Design review of an antibody Fv against a Pseudomonas ABM domain-containing protein

The starting design is an antibody Fv that rests against an ABM domain-containing protein from Pseudomonas, mainly through the second binding loop of its heavy chain. All structures and binding effects described here are computed predictions, not experimental measurements.

Target sequence: MLVSAINTVEIHANQGRSNEVGTRLPRMLDVLNSTTPCVAYTFTASKHDNASWIVSGYWQSETQMQAHFSHPELTGFMELLWSGAISHIQFNSFVVDANEVT

Starting design: VH: QVQLVQSGAEVKKPGASVKVSCKAFGYTFTNYFMHWVRQAPGQGLEWVGWILPSINWKNYAQKFQGRVTMTRDTSISTAYMELSRLRSDDTAVYYCARLTISNNAPDDGAYWGQGTMVTVSS VL: DIQMTQSPSSVSASVGDRVTIACRASQSVGSFFNWYQQRPGKAPQLLIYAASNLQSGVPSRFSGSGSGTDFTLTINSLQPEDFATYYCQQGKGLPYTFGGGTKLEIK

Structure prediction before any mutation:
Amino acid sequence: MLVSAINTVEIHANQGRSNEVGTRLPRMLDVLNSTTPCVAYTFTASKHDNASWIVSGYWQSETQMQAHFSHPELTGFMELLWSGAISHIQFNSFVVDANEVT
Amino acid sequence: QVQLVQSGAEVKKPGASVKVSCKAFGYTFTNYFMHWVRQAPGQGLEWVGWILPSINWKNYAQKFQGRVTMTRDTSISTAYMELSRLRSDDTAVYYCARLTISNNAPDDGAYWGQGTMVTVSS
Amino acid sequence: DIQMTQSPSSVSASVGDRVTIACRASQSVGSFFNWYQQRPGKAPQLLIYAASNLQSGVPSRFSGSGSGTDFTLTINSLQPEDFATYYCQQGKGLPYTFGGGTKLEIK
Repeated sequence: MLVSAINTVEIHANQGRSNEVGTRLPRMLDVLNSTTPCVAYTFTASKHDNASWIVSGYWQSETQMQAHFSHPELTGFMELLWSGAISHIQFNSFVVDANEVT
Repeated sequence: QVQLVQSGAEVKKPGASVKVSCKAFGYTFTNYFMHWVRQAPGQGLEWVGWILPSINWKNYAQKFQGRVTMTRDTSISTAYMELSRLRSDDTAVYYCARLTISNNAPDDGAYWGQGTMVTVSS
Repeated sequence: DIQMTQSPSSVSASVGDRVTIACRASQSVGSFFNWYQQRPGKAPQLLIYAASNLQSGVPSRFSGSGSGTDFTLTINSLQPEDFATYYCQQGKGLPYTFGGGTKLEIK
């Protein structure tokens, strides 16, 4: 499948909360993978501190990516912050232009 | 130095729409939520909603759903709030604000625009 | 919605007095809790963030305490420039909500 857009969520767990975050993230991503038209939603744990993750959503179109930002599960990332499980959250998005590959 | 500069006062008739702008200076506009908060004359503060400019992510308080639209132009570091189908009880000062949500320390504190008076009268 | 109940709604005090303002959340907000000062005709300004931390440039006579549901703003040795309305605000959940305000009048 061709990927044309990517969104990311960078998160850092509070001290002593890394296992909790690592347990909750897969469940949240299962919901996003099953309820959105994404190519995939994945995460990668940082090996620097065992307390940081990059969550990535992959999309066939920017339109599909933008539409999913209204999905209730995105509020789930803010609930990690509100519960005190994480101390930092940052959202980004990127568009891959196929004409720019050359 | 962080600064939020809003558009000028507006006088509108019931049923019209208003669009308030908020230009950001002194920080990376796309990295922080921009909040909109209103205050009716002699009343307290009411949260209208937020926008995260980096991904165009929006949340509105339920009472404004269907009437408010928050947008941004990242090329000029400007956020907008448009409120439609205005009624007299929408008369208020509308603030844009960068509010802290961290329980550790705000990165650069909280910053408010100067406010935009919107008056709705027949 | 998380309701923020602020008391008293107004208080009259003299320069040099100690003033205490209370705020209660309808459910726990942890430390996602701020105090703002609003002078007449001006935008609100942050005084206290995360329940107890003084914002840079705020005089040390201001202090905040509490966690969970019960929060207090204290002003020690009240000064004439402290005439303002004070608002509490929770940042735990959407919609963000503010207390009804406390108007502080200087005798």

Binder residues carry HC or LC for the heavy or light chain, and residues without a chain label belong to the target. Numbering is sequential along each chain and follows no antibody scheme.

In CDR-H2, HC L52, HC I55 and HC W57 gather around F91 on a target strand, while HC S54 hydrogen bonds to the F91 backbone. HC W57 also reaches the helical residues F69, L74 and M78. HC F33 lies against M78, and LC F32 against W82. Each step alters the template, meaning the best design so far, and is compared with it.

The first step changes F to L at HC position 33, and the binder's predicted hold on the target is far weaker. The CDR-H1 phenylalanine rests on M78, whereas the leucine variant cannot be placed reliably. The ring may provide support that a smaller side chain cannot, and it stays.

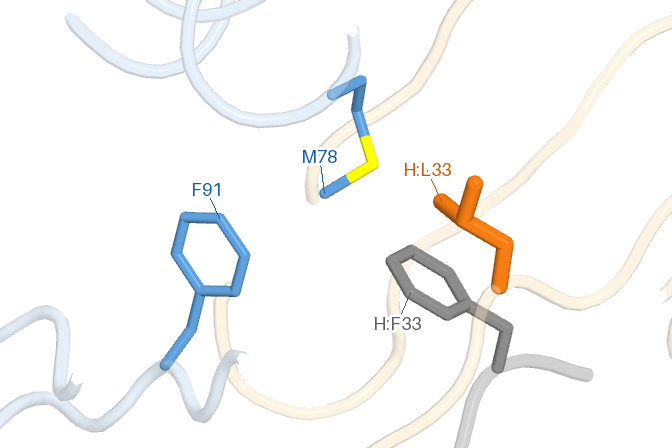
F to L at HC position 33, with the old side chain gray, the new one orange, and target M78 and F91 blue. These views use one predicted model apiece and draw its polar contacts as dashes; some don't hold up in repeat predictions, and the text doesn't count them.

With F to L at LC position 33, engagement with the target is predicted to remain about steady. Neither side chain makes a lasting target contact from this CDR-L1 position, which probably explains the indifference. The change is not kept.

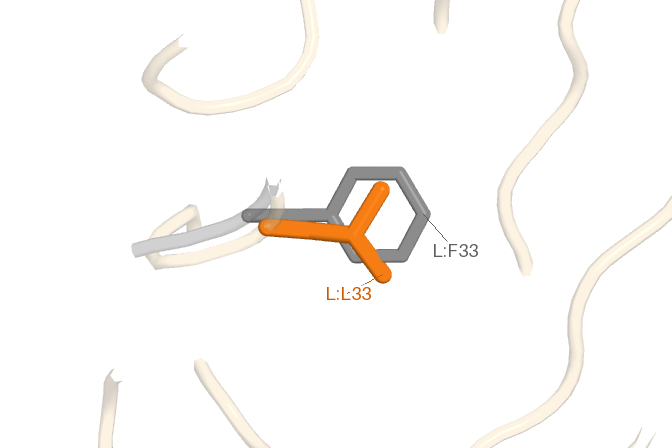
F to L at LC position 33, with the old binder laid onto the new pose and no target residue near enough to draw.

Put simply, L to V at LC position 94 is expected to leave the binder sticking much as before. In CDR-L3, leucine has no consistent contact and valine only grazes W82. Elsewhere, the HC S54 backbone gains a hydrogen bond to S93 and LC F32 reaches L81, without evident benefit. The template keeps leucine.

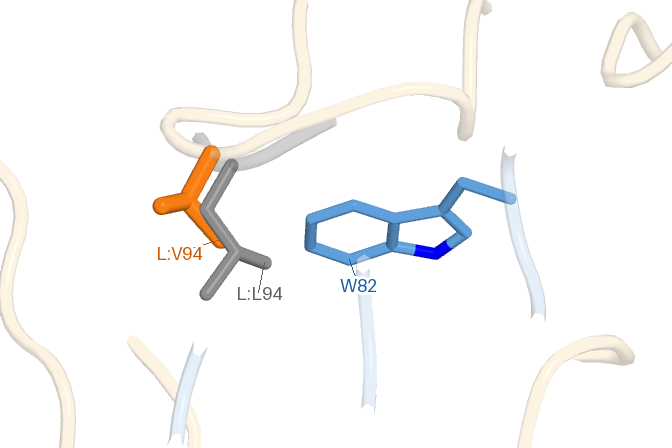
L to V at LC position 94, with target W82.

Next is G to P at LC position 91, whose modelled binding is stronger than the template's. Glycine only brushes W82, but with proline the binder's backbone hydrogen bonds to it. Proline restricts backbone motion and may hold CDR-L3 in a shape suited to that bond. This variant becomes the template.

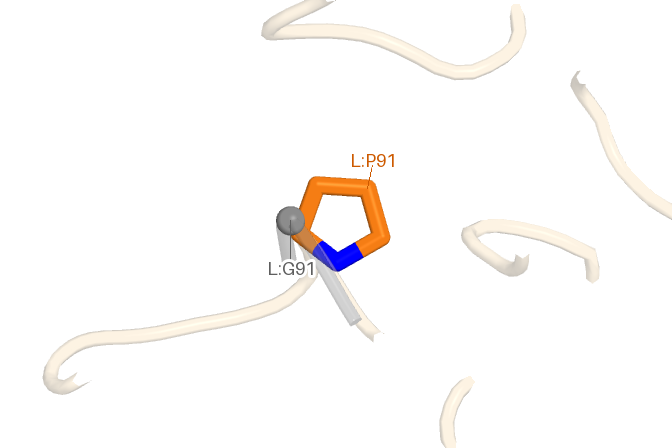
G to P at LC position 91, with no target residue near enough to draw.

Introduce W to L at HC position 50 and the prediction is a decline in binding. This CDR-H2 tryptophan spans M78 and W82, while leucine reaches only W82. The pose shifts, and although HC F33 picks up L81, HC I55 leaves N92, and HC S54 and HC W57 lose their bonds to the target backbone. The broad ring seems to help seat the whole loop, and it stays.

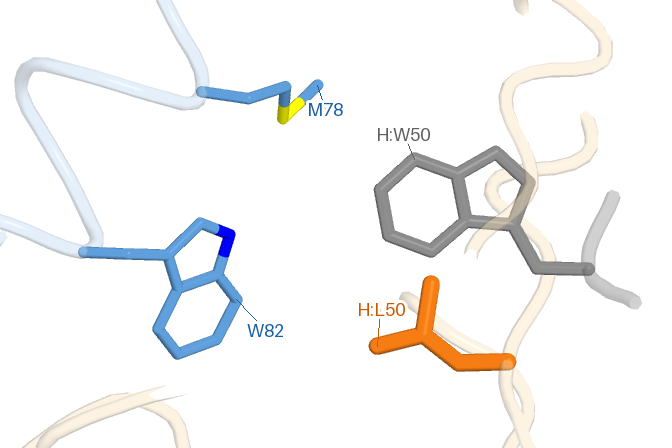
W to L at HC position 50, with target M78 and W82.

The thing to know about S to L at HC position 54 is that it is predicted to weaken the interaction greatly. Serine bonds to the F91 backbone and, through its own backbone, to S93. The leucine variant has no dependable pose. A bulkier side chain that cannot hydrogen bond plausibly suits this strand poorly, and serine is retained.

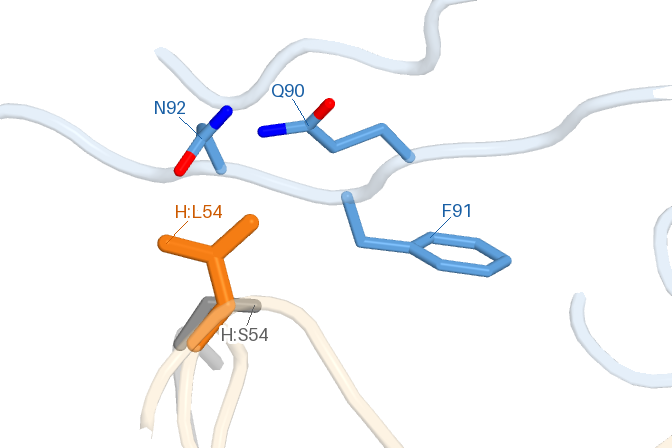
S to L at HC position 54, laid onto the earlier design's pose, with target Q90, F91 and N92.

In the variant with F to W at LC position 32, the computed hold on the target is essentially unchanged. Tryptophan keeps the contact with W82, extends to L81 and hydrogen bonds to the W82 backbone. These additions bring no clear gain, for reasons the contacts do not reveal, and the template stands.

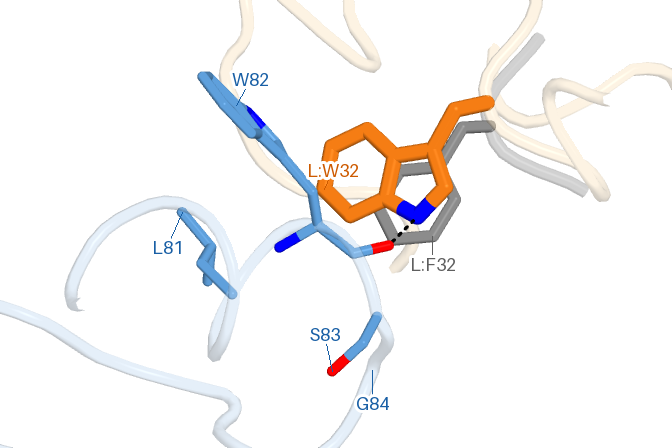
F to W at LC position 32, with target L81, W82, S83 and G84.

When S to D at HC position 102 comes with G to A at LC position 93, predicted engagement fades. Before and after, the CDR-H3 position only skims L81 and the CDR-L3 position only skims W82, but LC P91 loses its backbone bond to W82. That loss may explain the decline, though it cannot be assigned to either change. Neither is kept.

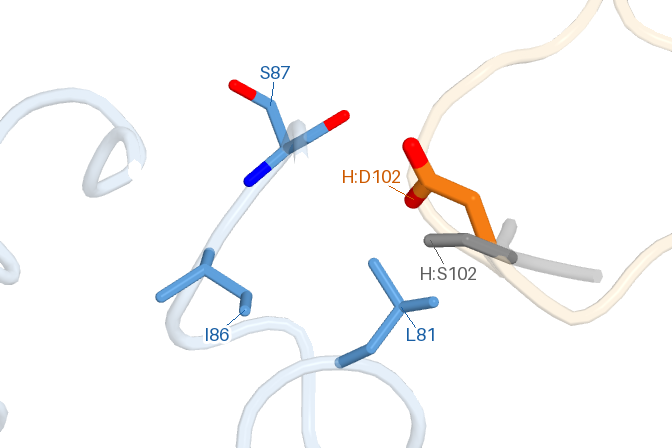
S to D at HC position 102, with target L81, I86 and S87.

Together, K to L at LC position 92 and G to I at LC position 93 are expected to make the binder stick far less tightly. Both original residues sit at the fringe of W82, and the variant has no trustworthy placement. The new hydrophobic side chains may disturb CDR-L3, but this step cannot separate their effects. Both are dropped.

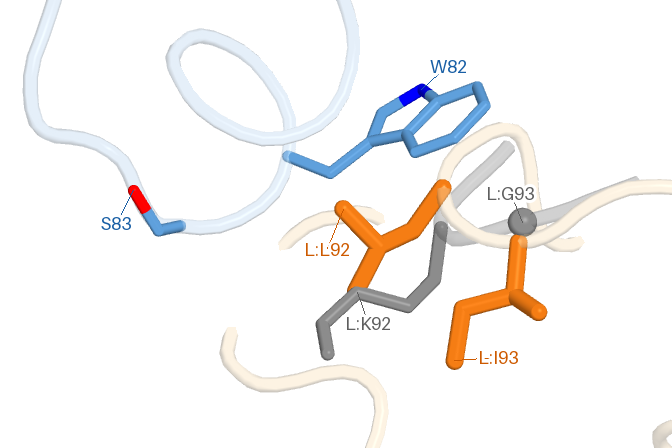
K to L at LC position 92 and G to I at LC position 93, laid onto the earlier design's pose, with target W82 and S83.

For S to R at HC position 54, modelled binding is weaker than the template's. Arginine lies against N92 and hydrogen bonds to it, but gives up serine's bonds to the F91 backbone and S93. Polarity alone appears insufficient, since the bonding partner also seems to matter. Serine stays.

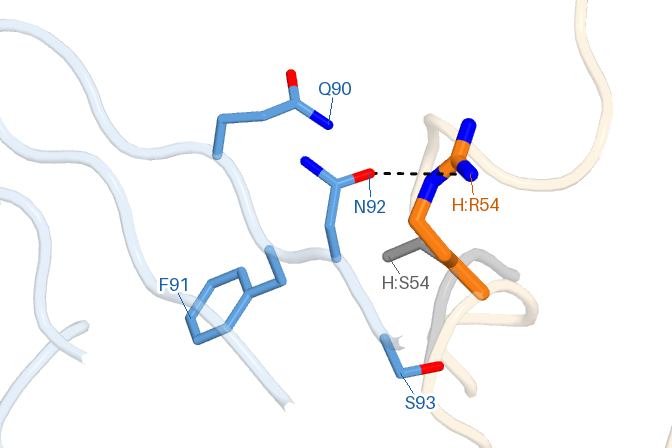
S to R at HC position 54, with target Q90, F91, N92 and S93.

Change I to L at HC position 55 and what follows is a steep decline in predicted binding. Leucine keeps F69 and F91 but loses N92, while HC W50 leaves W82 and HC F33 gains F91. Because the side chains are isomers, shape near the strand is a likely factor, though the contacts only partly explain so large a drop. The change is discarded.

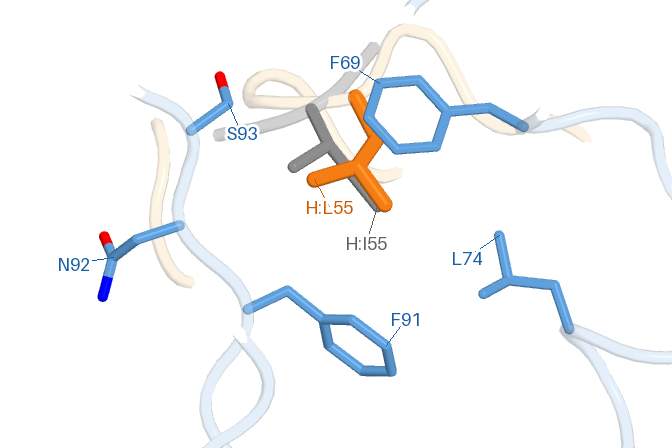
I to L at HC position 55, with target F69, L74, F91, N92 and S93.

The point about I to D at HC position 101 is that it leaves the computed interaction much as it was. Isoleucine rests on L81, whereas aspartate makes only glancing contact with L81 and W82. This CDR-H3 packing therefore seems to contribute little. The template is unchanged.

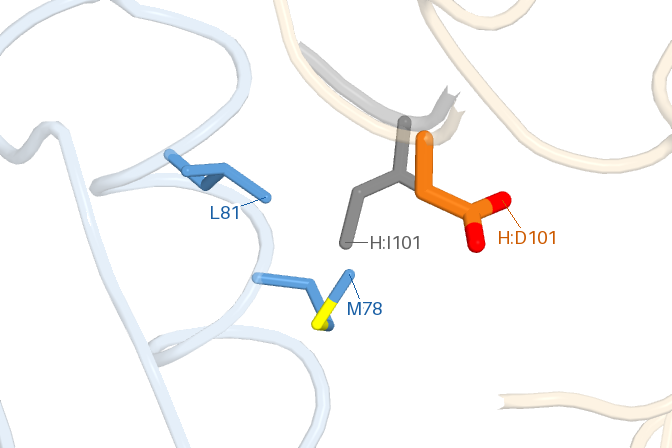
I to D at HC position 101, with target M78 and L81.

With S to N at HC position 54 and K to R at LC position 92, the binder's predicted hold is about the same. Asparagine preserves the bond to the F91 backbone and trades the S93 bond for one to N92. Arginine lies along W82 and bonds to its backbone, where lysine hardly made contact. A compact polar residue seems acceptable at HC position 54, although the changes could be offsetting each other. Neither is adopted here.

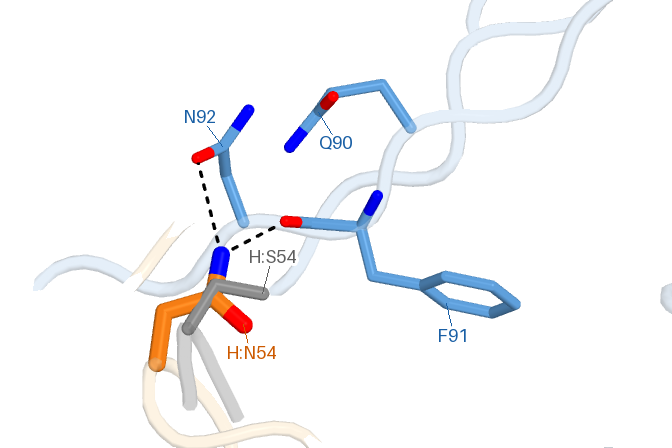
S to N at HC position 54, with target Q90, F91 and N92.

With I to W at HC position 55, engagement is predicted to intensify. Tryptophan retains F69 and F91, extends to N7, V9 and L74, and hydrogen bonds to the N92 backbone. It probably fills the space between strands and helices more completely. Elsewhere, LC K92 gains a backbone bond to W82 and HC N31 loses a bond to Q90. HC F33 gains F91 and HC W50 leaves W82, but both also happen with leucine, so they are unlikely to explain the gain. This variant becomes the template.

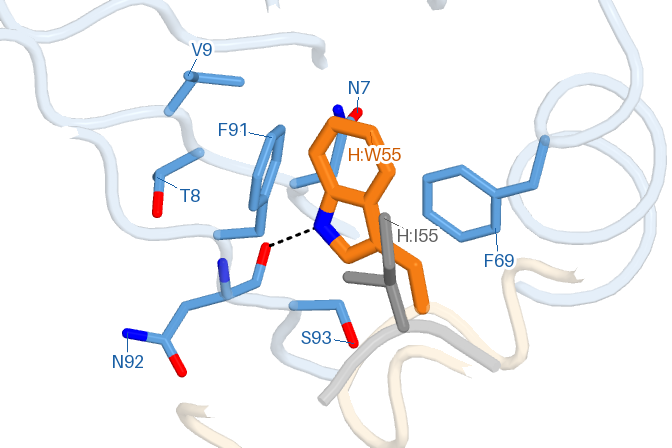
I to W at HC position 55, with target residues including N7, V9, F69, F91 and N92.

In short, G to I at LC position 93 on its own makes the modelled binder stick far less tightly. Either residue only grazes W82, but neighbouring LC K92 loses its bond to the W82 backbone. Every variant replacing this glycine fares worse, suggesting that the loop needs its small size or backbone freedom. Glycine stays.

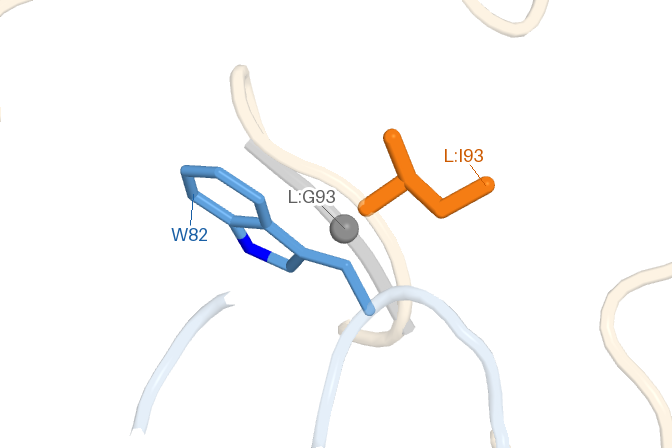
G to I at LC position 93, with the old binder laid onto the new pose and target W82 drawn.

For F to W at LC position 32 combined with K to R at LC position 92, predicted binding is stronger than the template's. Tryptophan keeps L81 and W82 and adds a bond to the W82 backbone. Arginine, like lysine, lies against W82 and bonds to its backbone, though the bond from the binder's own backbone is lost. Both changes appeared in neutral variants of the previous template, so the gain may depend on their pairing or on HC W55, and neither earns sole credit. Both are kept.

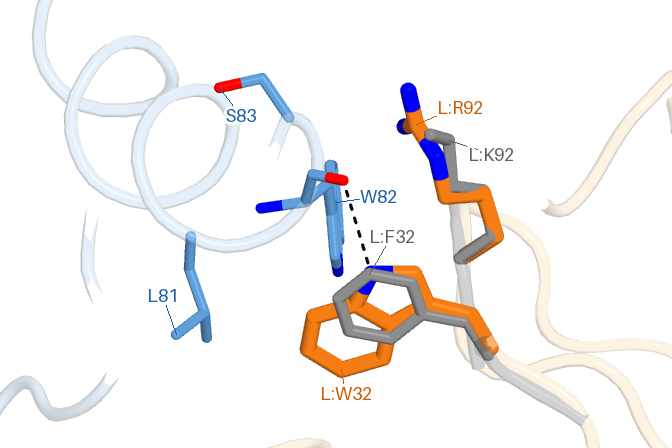
F to W at LC position 32 and K to R at LC position 92, with target L81, W82 and S83.

The best design overall carries HC W55, LC W32, LC P91 and LC R92. It is predicted to bind far better than the starting design, with a confidently modelled interface.

Final design: VH: QVQLVQSGAEVKKPGASVKVSCKAFGYTFTNYFMHWVRQAPGQGLEWVGWILPSWNWKNYAQKFQGRVTMTRDTSISTAYMELSRLRSDDTAVYYCARLTISNNAPDDGAYWGQGTMVTVSS VL: DIQMTQSPSSVSASVGDRVTIACRASQSVGSWFNWYQQRPGKAPQLLIYAASNLQSGVPSRFSGSGSGTDFTLTINSLQPEDFATYYCQQPRGLPYTFGGGTKLEIK

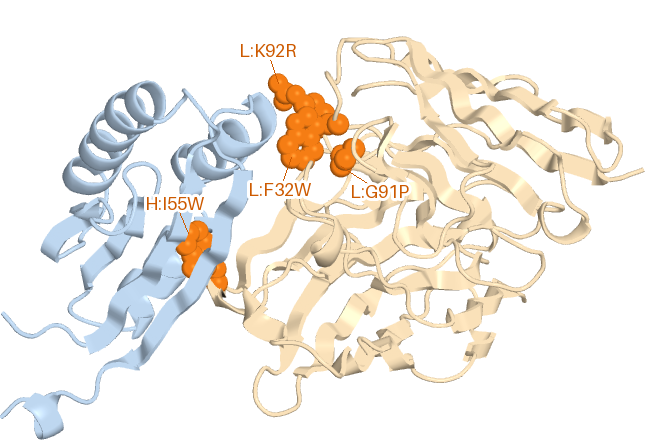
The whole final complex, with the target pale blue, the binder pale orange and side chains that differ from the start as orange spheres.

The predictions favor large aromatic side chains over the target's hydrophobic surface at F69, L74, M78 and F91. HC F33, HC W50 and HC W55 each outperform leucine, while HC L52 and HC W57 share that surface but remain untested. Beside the strand, HC position 54 appears to need a compact polar side chain that bonds to the F91 backbone, namely serine or possibly asparagine.

Around W82, the predictions favor LC W32 together with LC R92, both packing against it and bonding to its backbone, supported by proline at LC position 91 and glycine at LC position 93. They argue against shrinking the tested heavy-chain aromatics, placing leucine or arginine at HC position 54, using leucine at HC position 55, or adding bulk at LC position 93.